The starting design is a 120-residue nanobody set against a RelE family toxin, from a type II toxin-antitoxin system of Gammaproteobacteria.

Target sequence: MYVKVSQRAMKAMESLPRDVQEKACRAVELLKTDNERSVKPQQLKGGRGLFYGRLNTRFRIVYSKKQDEITIVDFVDVENISKVMRFD

Starting nanobody: QVQLQESGGGLVQPGGSLRLSCAASGLTGSFNLLSWYRQAPGKERELVATTLLGSGSTQYADSVKGRFTISRDNAKNTVSLQMNSLKPEDTAVYYCNLRSWGIGTFDSYWGQGTQVTVSS

This is the structural model for those sequences.
Amino acid sequence: MYVKVSQRAMKAMESLPRDVQEKACRAVELLKTDNERSVKPQQLKGGRGLFYGRLNTRFRIVYSKKQDEITIVDFVDVENISKVMRFD
Amino acid sequence: QVQLQESGGGLVQPGGSLRLSCAASGLTGSFNLLSWYRQAPGKERELVATTLLGSGSTQYADSVKGRFTISRDNAKNTVSLQMNSLKPEDTAVYYCNLRSWGIGTFDSYWGQGTQVTVSS
């Protein structure tokens, strides 16, 4: 699985707590190696092909999928998950 | 090409100290997360300590807090793990991991590991 990283996700990564940054990197590795189930994926309502996976109780990884490619779109606090759809 | 080489492992008595080093070459990308992991026989690999290169911000596993210190030597492109008050439970192969994050790319690199044995 090829993984791309958006500029939005890069900025979000830099702002995450250190322990969450390590979990985010692990999540990307799982997506890259076809272990998507391990991030407990859910489809984002109204997200037009966006998915989110769990990093911990508070944070989520947001990504999209096309054929053999996953794009990491954002990392968000779960409280803000609905706002991702509103501003895209 | 990124290459990682661990060193500094060995045999030490309980209560002793060791300093592990991870030499990194070929670094690219704007975000580089360096982590120490360890794996004891029959156990899963576990996170020990992690740092963001550049900022120096750190995190430790609860089992090593207060005993281990991660640091960077900017002049030598090395990251070190100072391990104090070692216990038999710290016996493991220690691995250096680098996750390099650039615009459009993500890569993860592992060293070959260095053995740490804590025994009388």

Numbering runs sequentially along each chain and follows no antibody scheme. Every structure here is computed, as is every verdict on whether binding rises, falls or holds; nothing is measured.

The nanobody sits mainly on the target's helices. In the binder's CDR3, W101 nestles among target V5, M10, M13, C25, V28 and F75, while F106 lies against C25, V28 and E29. Binder R99 forms salt bridges with target E22 and E29, and binder D107 forms one with K32. CDR2 gathers around target R18, and F31 of CDR1 rests on M13, E14 and Q21. This design is our first running best.

## Candidate 1: position 35

Does S35D leave the nanobody's affinity intact?

Prediction: No, affinity drops. Binder S35, in CDR1, only grazes target E22, and with aspartate there the complex has no reliable pose. A negative charge beside that glutamate plausibly causes repulsion. We keep S35.

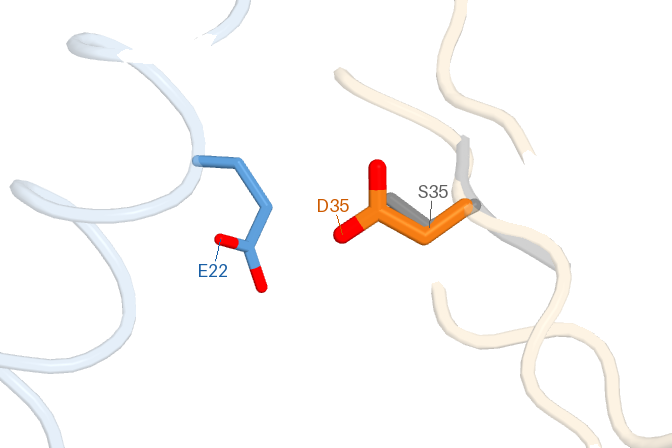
S35D laid onto the earlier design's pose near target E22, with the old side chain gray, the new one orange and target residues blue. In every panel, a dashed line is a polar contact in that particular model; the discussion ignores those that don't recur across predictions.

## Candidate 2: position 108

What does S108F do to affinity for the target?

Prediction: It raises it greatly. Binder S108, in CDR3, touches and hydrogen-bonds to target E29. Phenylalanine gives up that bond but spreads across E29, K32 and T33, while binder W110 gains a hydrogen bond to E29. Charged side chains have nonpolar stems, and covering them with a ring probably outweighs a slight loss of contact between binder F31 and target E14. S108F enters the running best.

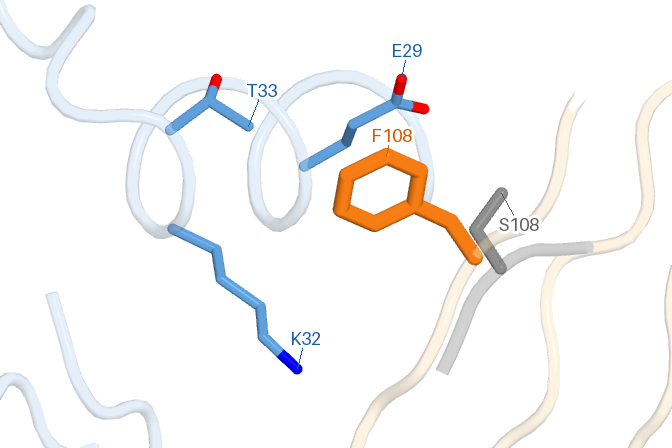
S108F with target E29, K32 and T33.

## Candidate 3: positions 31, 99 and 105

Do F31Y, R99Y and T105W together weaken the interaction?

Prediction: No, it is essentially unaffected. Binder Y31 shifts from target M13 and Q21 to M10 and E14, hydrogen-bonding to E14. Y99 trades arginine's salt bridges for a hydrogen bond to E29, and W105, like the threonine, hardly reaches V5. Binder I103 picks up target M10, but W101 loses V5, V28 and F75. Gains and losses may cancel, and the running best stands.

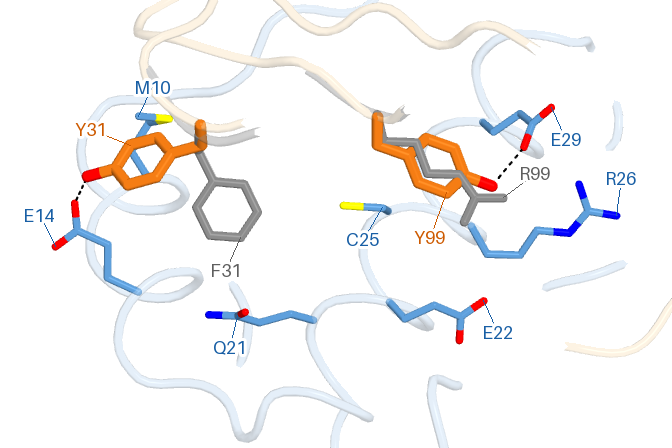
R99Y and F31Y with target M10, E14, Q21, E22, C25, R26 and E29.

## Candidate 4: position 31

Does F31Y on its own preserve affinity?

Prediction: No, affinity falls sharply. Binder F31 lies against target M13 and Q21, and the tyrosine version cannot be placed with confidence. Only a hydroxyl has been added, and the contacts do not explain so large an effect. F31 stays.

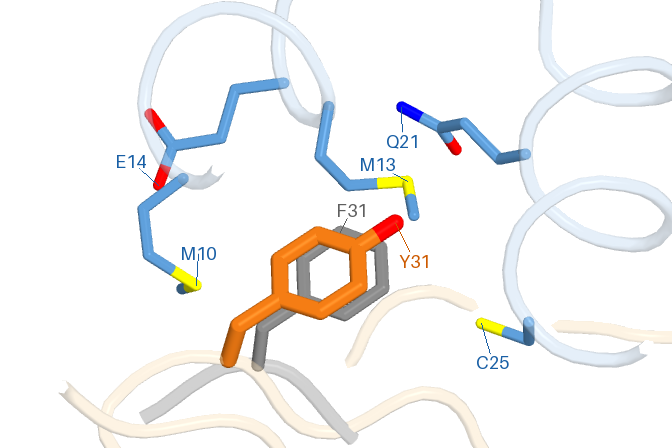
F31Y with target M10, M13, E14, Q21 and C25.

## Candidate 5: positions 31, 102 and 105

What do F31Y, G102N and T105W do to affinity?

Prediction: They lower it. Binder Y31 again moves to target M10 and E14, while N102 and W105 in CDR3 merely brush the target. Binder W101 loses target V5 and V28, and Q59 loses R18, though I103 gains Q7. A less snug W101 may contribute, but no single replacement can be blamed. None is kept.

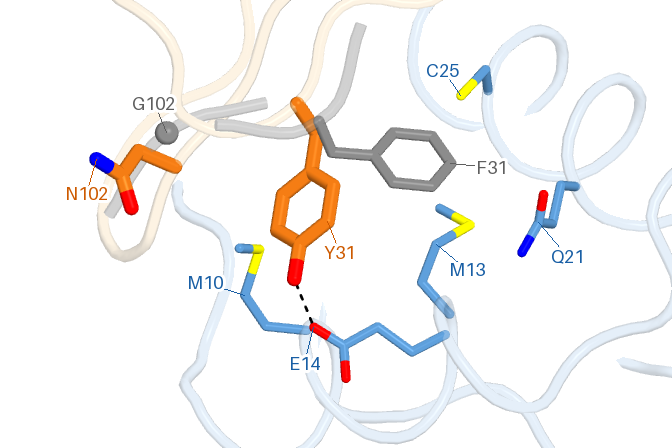
F31Y and G102N with target M10, M13, E14, Q21 and C25.

## Candidate 6: positions 57, 106 and 108

Do S57R, F106W and F108Y weaken the interaction?

Prediction: Yes, severely, and no dependable pose remains. In the running best, binder S57 hydrogen-bonds to target R18, so an arginine there could set like charges together. Tryptophan may crowd the spot F106 fills on C25, V28 and E29, and Y108 adds a hydroxyl over E29, K32 and T33. We cannot separate these possibilities, and all three are discarded.

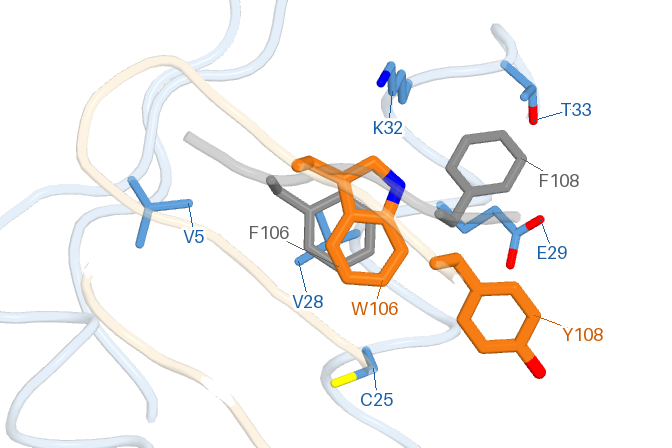
F106W and F108Y with target V5, C25, V28, E29, K32 and T33.

## Candidate 7: positions 50, 104 and 108

Does affinity survive T50S, G104R and F108N?

Prediction: No, it drops steeply, leaving no trustworthy pose. Binder T50 in CDR2 touches target E22, G104 bonds backbone to backbone with the strand residue V5, and F108 covers E29, K32 and T33. Given candidate 2, losing the ring at 108 is a reasonable suspect, though the others may contribute. The running best is unchanged.

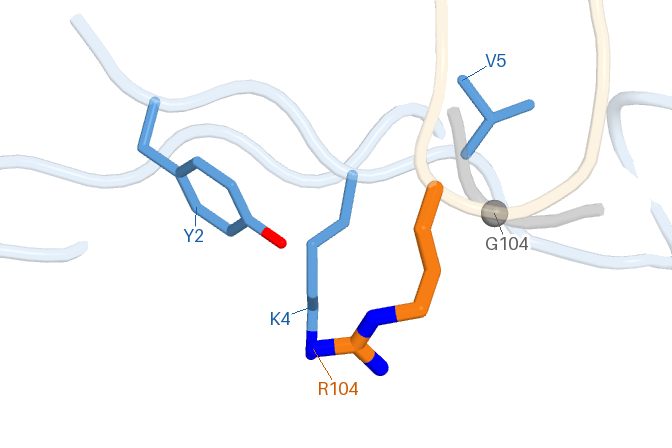
G104R with target Y2, K4 and V5.

## Candidate 8: position 105

What does T105V do to affinity?

Prediction: It lowers it substantially. Valine is nearly the shape of threonine, with a methyl in place of the hydroxyl, and either residue only skims target V5. The contacts offer no explanation; perhaps the hydroxyl helps CDR3 hold its shape. We keep T105.

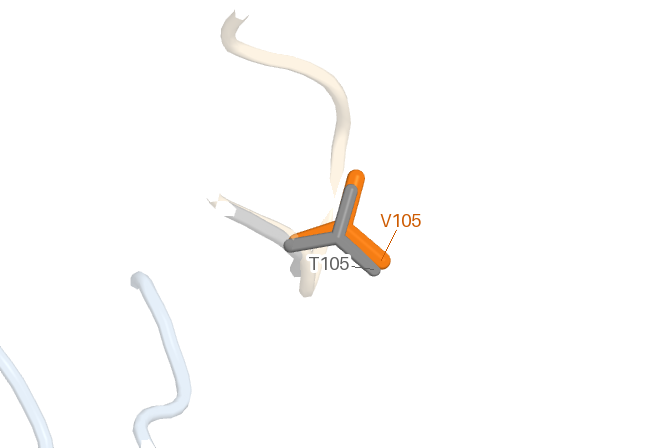
T105V, with no target residue close enough to be drawn.

## Candidate 9: position 99

Does R99Y alone weaken the interaction?

Prediction: No, the interaction tightens. Binder R99 forms salt bridges with target E22 and E29, but also sits near the positively charged R26. Tyrosine lies along C25, R26 and E29 and hydrogen-bonds to E29, while binder T50 gains a hydrogen bond to R18. Relief from the like charge, together with the ring's packing, seems to repay the lost salt bridges. R99Y joins S108F in the running best.

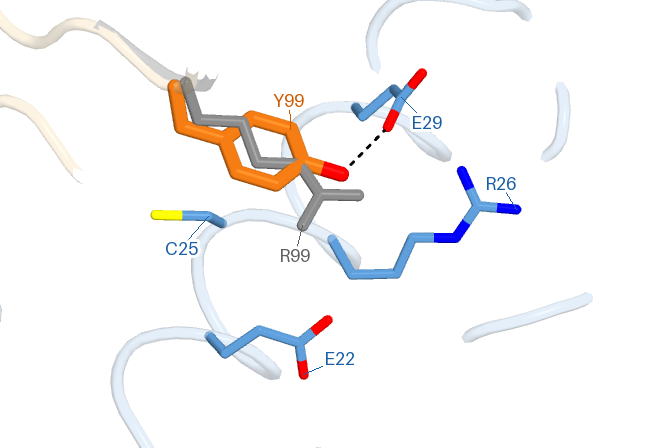
R99Y with target E22, C25, R26 and E29.

## Candidate 10: positions 59, 104 and 106

Do Q59K, G104R and F106Y leave affinity intact?

Prediction: No, it declines. Binder K59 in CDR2 adds a salt bridge with target E22, but framework residues Y37 and L47 lose their hold on that glutamate. R104 retains the backbone bond to V5. Y106 hydrogen-bonds to the target's backbone, yet gives up packing on C25 and the backbone bond to K32. The new polar contacts apparently fail to cover these losses, and none of the replacements is kept.

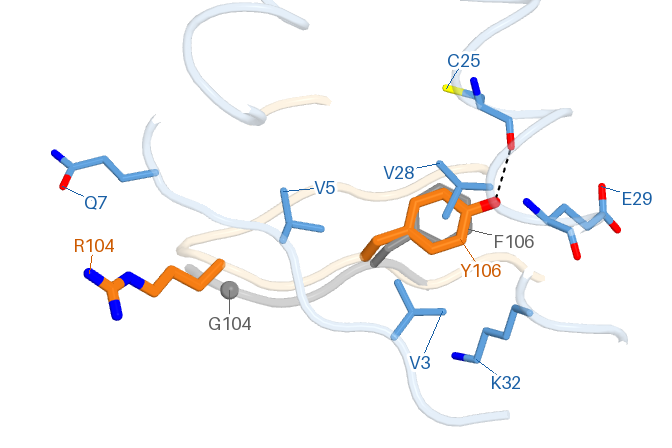
F106Y and G104R with target V3, V5, Q7, C25, V28, E29 and K32.

## Candidate 11: position 31

With Y99 in place, what does F31Y do to affinity?

Prediction: It lowers it. Binder F31 now touches target M10, M13 and Q21. Tyrosine keeps M13, reaches E14 and hydrogen-bonds to Q21, but leaves M10. Losing that nonpolar contact may cost more than the hydroxyl earns. The running best retains F31.

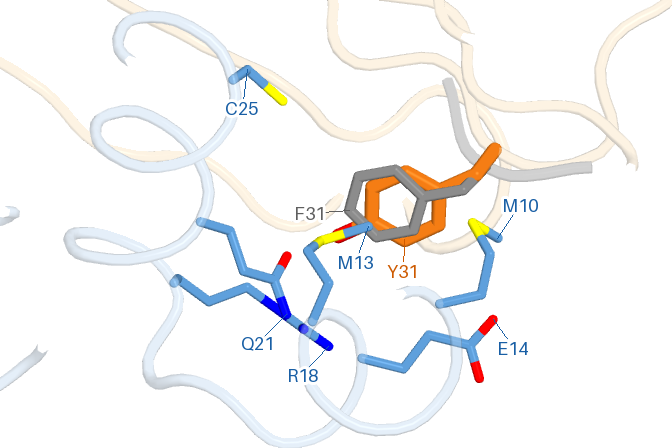
F31Y with target M10, M13, E14, R18, Q21 and C25.

## Candidate 12: positions 31, 99 and 106

Do F31I, Y99L and F106I weaken the interaction?

Prediction: Yes, drastically, and the complex has no credible pose. Each replacement removes a binder ring from the target's helices: F31 from M10, M13 and Q21, Y99 from C25, R26 and E29, and F106 from C25, V28 and E29. Smaller branched side chains probably cover these surfaces poorly, although their separate effects are unknown. The rings stay.

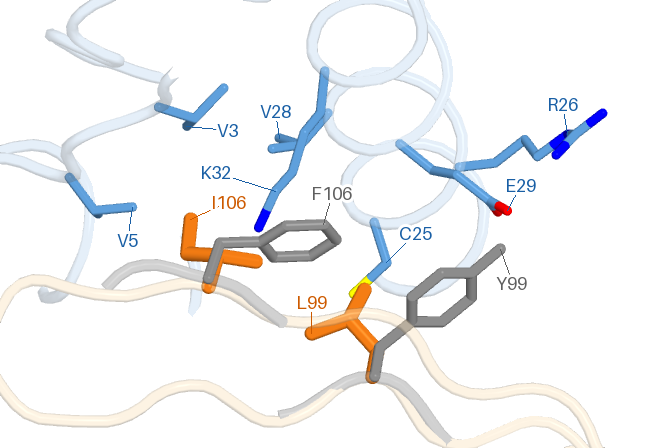
F106I and Y99L laid onto the earlier design's pose, with target C25, R26, V28, E29 and K32.

## Candidate 13: positions 31, 35 and 50

Do F31Y, S35A and T50D leave affinity intact?

Prediction: Affinity actually increases. Binder D50 turns threonine's hydrogen bond with target R18 into a salt bridge, though Q59 slips off R18. Y31 hydrogen-bonds to Q21 and touches M13 and E14, this time holding M10 as well. Neither serine nor alanine at 35 makes steady contact. Since F31Y alone is predicted to weaken binding, its companions probably matter; the charge pair is an attractive explanation, but is never tested alone. All three enter the running best.

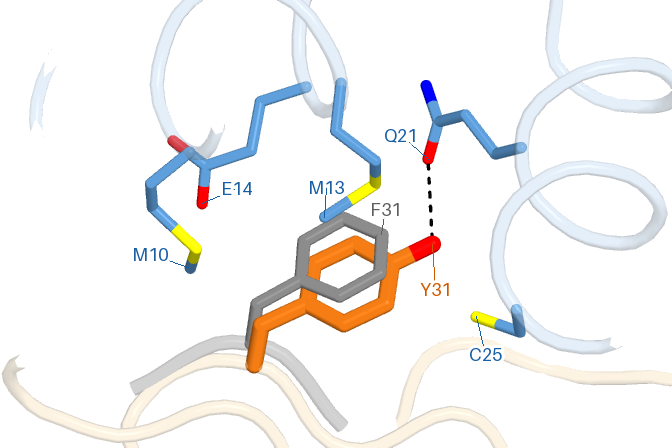
F31Y with target M10, M13, E14, Q21 and C25.

## Candidate 14: positions 57, 99 and 106

What do S57D, Y99F and F106Y do to affinity?

Prediction: They lower it dramatically. Binder D57 gains a salt bridge with target R18, which D50 already engages. F99 keeps its packing but cannot hydrogen-bond to E29. Y106 bonds to the backbone of C25, but loses packing on C25 and E29 and the backbone bond to K32. Binder Y31 also leaves M10. The extra charge pair seems too little compensation, and we keep the running best.

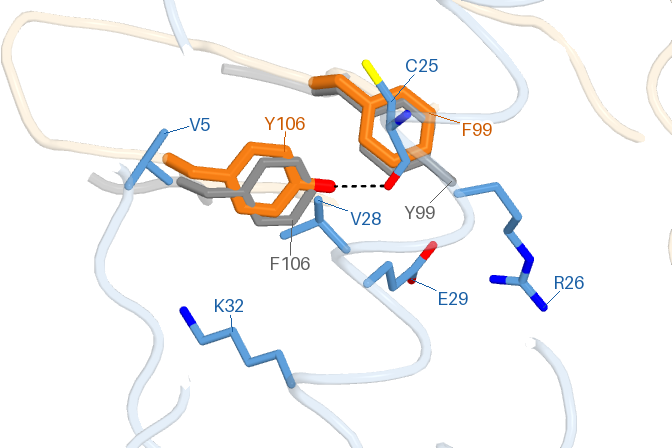
F106Y and Y99F with target V5, C25, R26, V28, E29 and K32.

## Candidate 15: position 31

Does Y31G weaken the interaction?

Prediction: Yes, it does. Glycine abandons the tyrosine's contacts with target M10, M13, E14 and Q21. Binder W101 also loses V5 and V28, and S57 loses its backbone bond to R18. The ring may therefore steady its neighbors as well as cover the helix. Y31 stays.

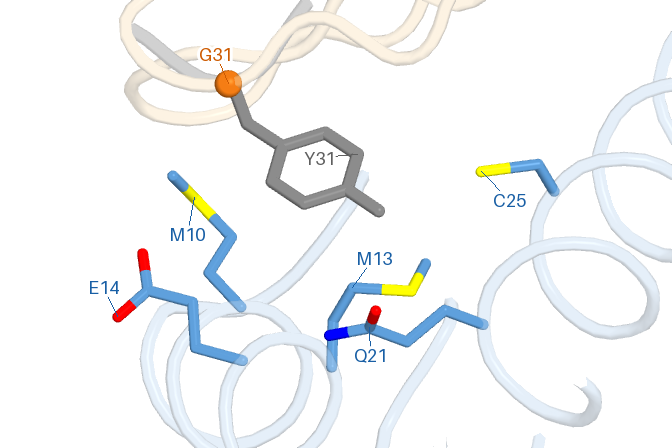
Y31G with target M10, M13, E14, Q21 and C25.

## Candidate 16: position 52

Does L52I leave affinity intact?

Prediction: Yes, affinity holds steady. Leucine and isoleucine at this CDR2 position both rest against target R18, suggesting that either shape supplies enough nonpolar surface. With nothing gained, we keep L52.

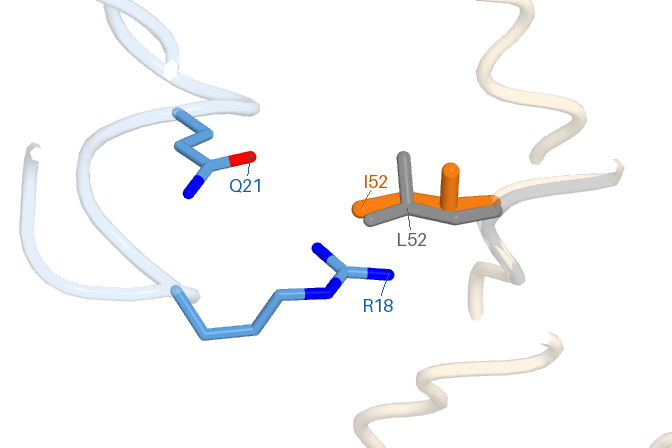
L52I with target R18 and Q21.

## Candidate 17: position 106

What does F106P do to affinity?

Prediction: It lowers it sharply, and no convincing pose emerges. Binder F106 covers target C25, V28 and E29, and its backbone hydrogen-bonds to K32. Proline removes the aromatic ring and restricts the backbone, so it could spoil both kinds of contact. F106 stays.

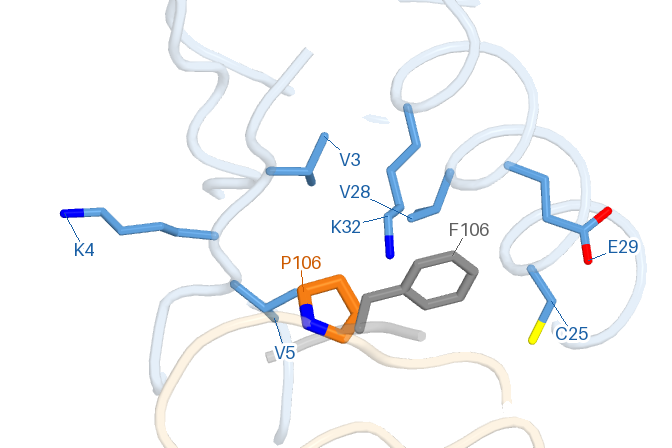
F106P with target V3, K4, V5, C25, V28, E29 and K32.

## What this target wants

The best design overall is candidate 13, which carries F31Y, S35A, T50D, R99Y and S108F. Its modelled interface is confident, and it is predicted to bind far better than the start.

Final nanobody: QVQLQESGGGLVQPGGSLRLSCAASGLTGSYNLLAWYRQAPGKERELVADTLLGSGSTQYADSVKGRFTISRDNAKNTVSLQMNSLKPEDTAVYYCNLYSWGIGTFDFYWGQGTQVTVSS

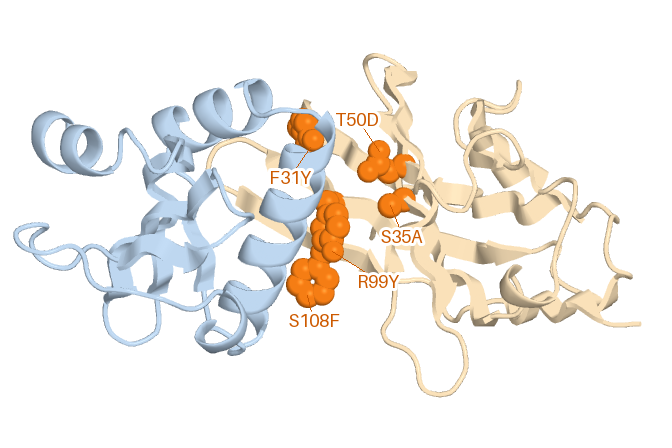
The whole final complex, with the target pale blue, the binder pale orange and the side chains that differ from the start as orange spheres.

The predictions favor an aromatic CDR3 spread over the target's helices. Binder F108 covers E29, K32 and T33, and Y99 spans C25, R26 and E29 while hydrogen-bonding to E29; each improves predicted binding on its own. Phenylalanine suits 106, where every candidate with another residue fares worse, though only proline is tried alone. W101, never replaced, fills the nonpolar patch around V5, M10, M13, C25, V28 and F75. Position 31 prefers a ring to glycine, but tyrosine is part of a gain only alongside A35 and D50.

Around this core, the favored design meets target R18 with an acid at binder 50, a hydrogen-bonding serine at 57 and leucine or isoleucine at 52. It also retains the bonds from Y37 to target E22, G104 to V5 and D107 to K32.

The predictions argue against aspartate at 35 near E22, arginine at 99 near R26, proline at 106, valine at 105 and stripping several rings at once. They also caution against judging a design by its salt bridges: here, added ones can accompany weaker predicted binding when established packing is lost.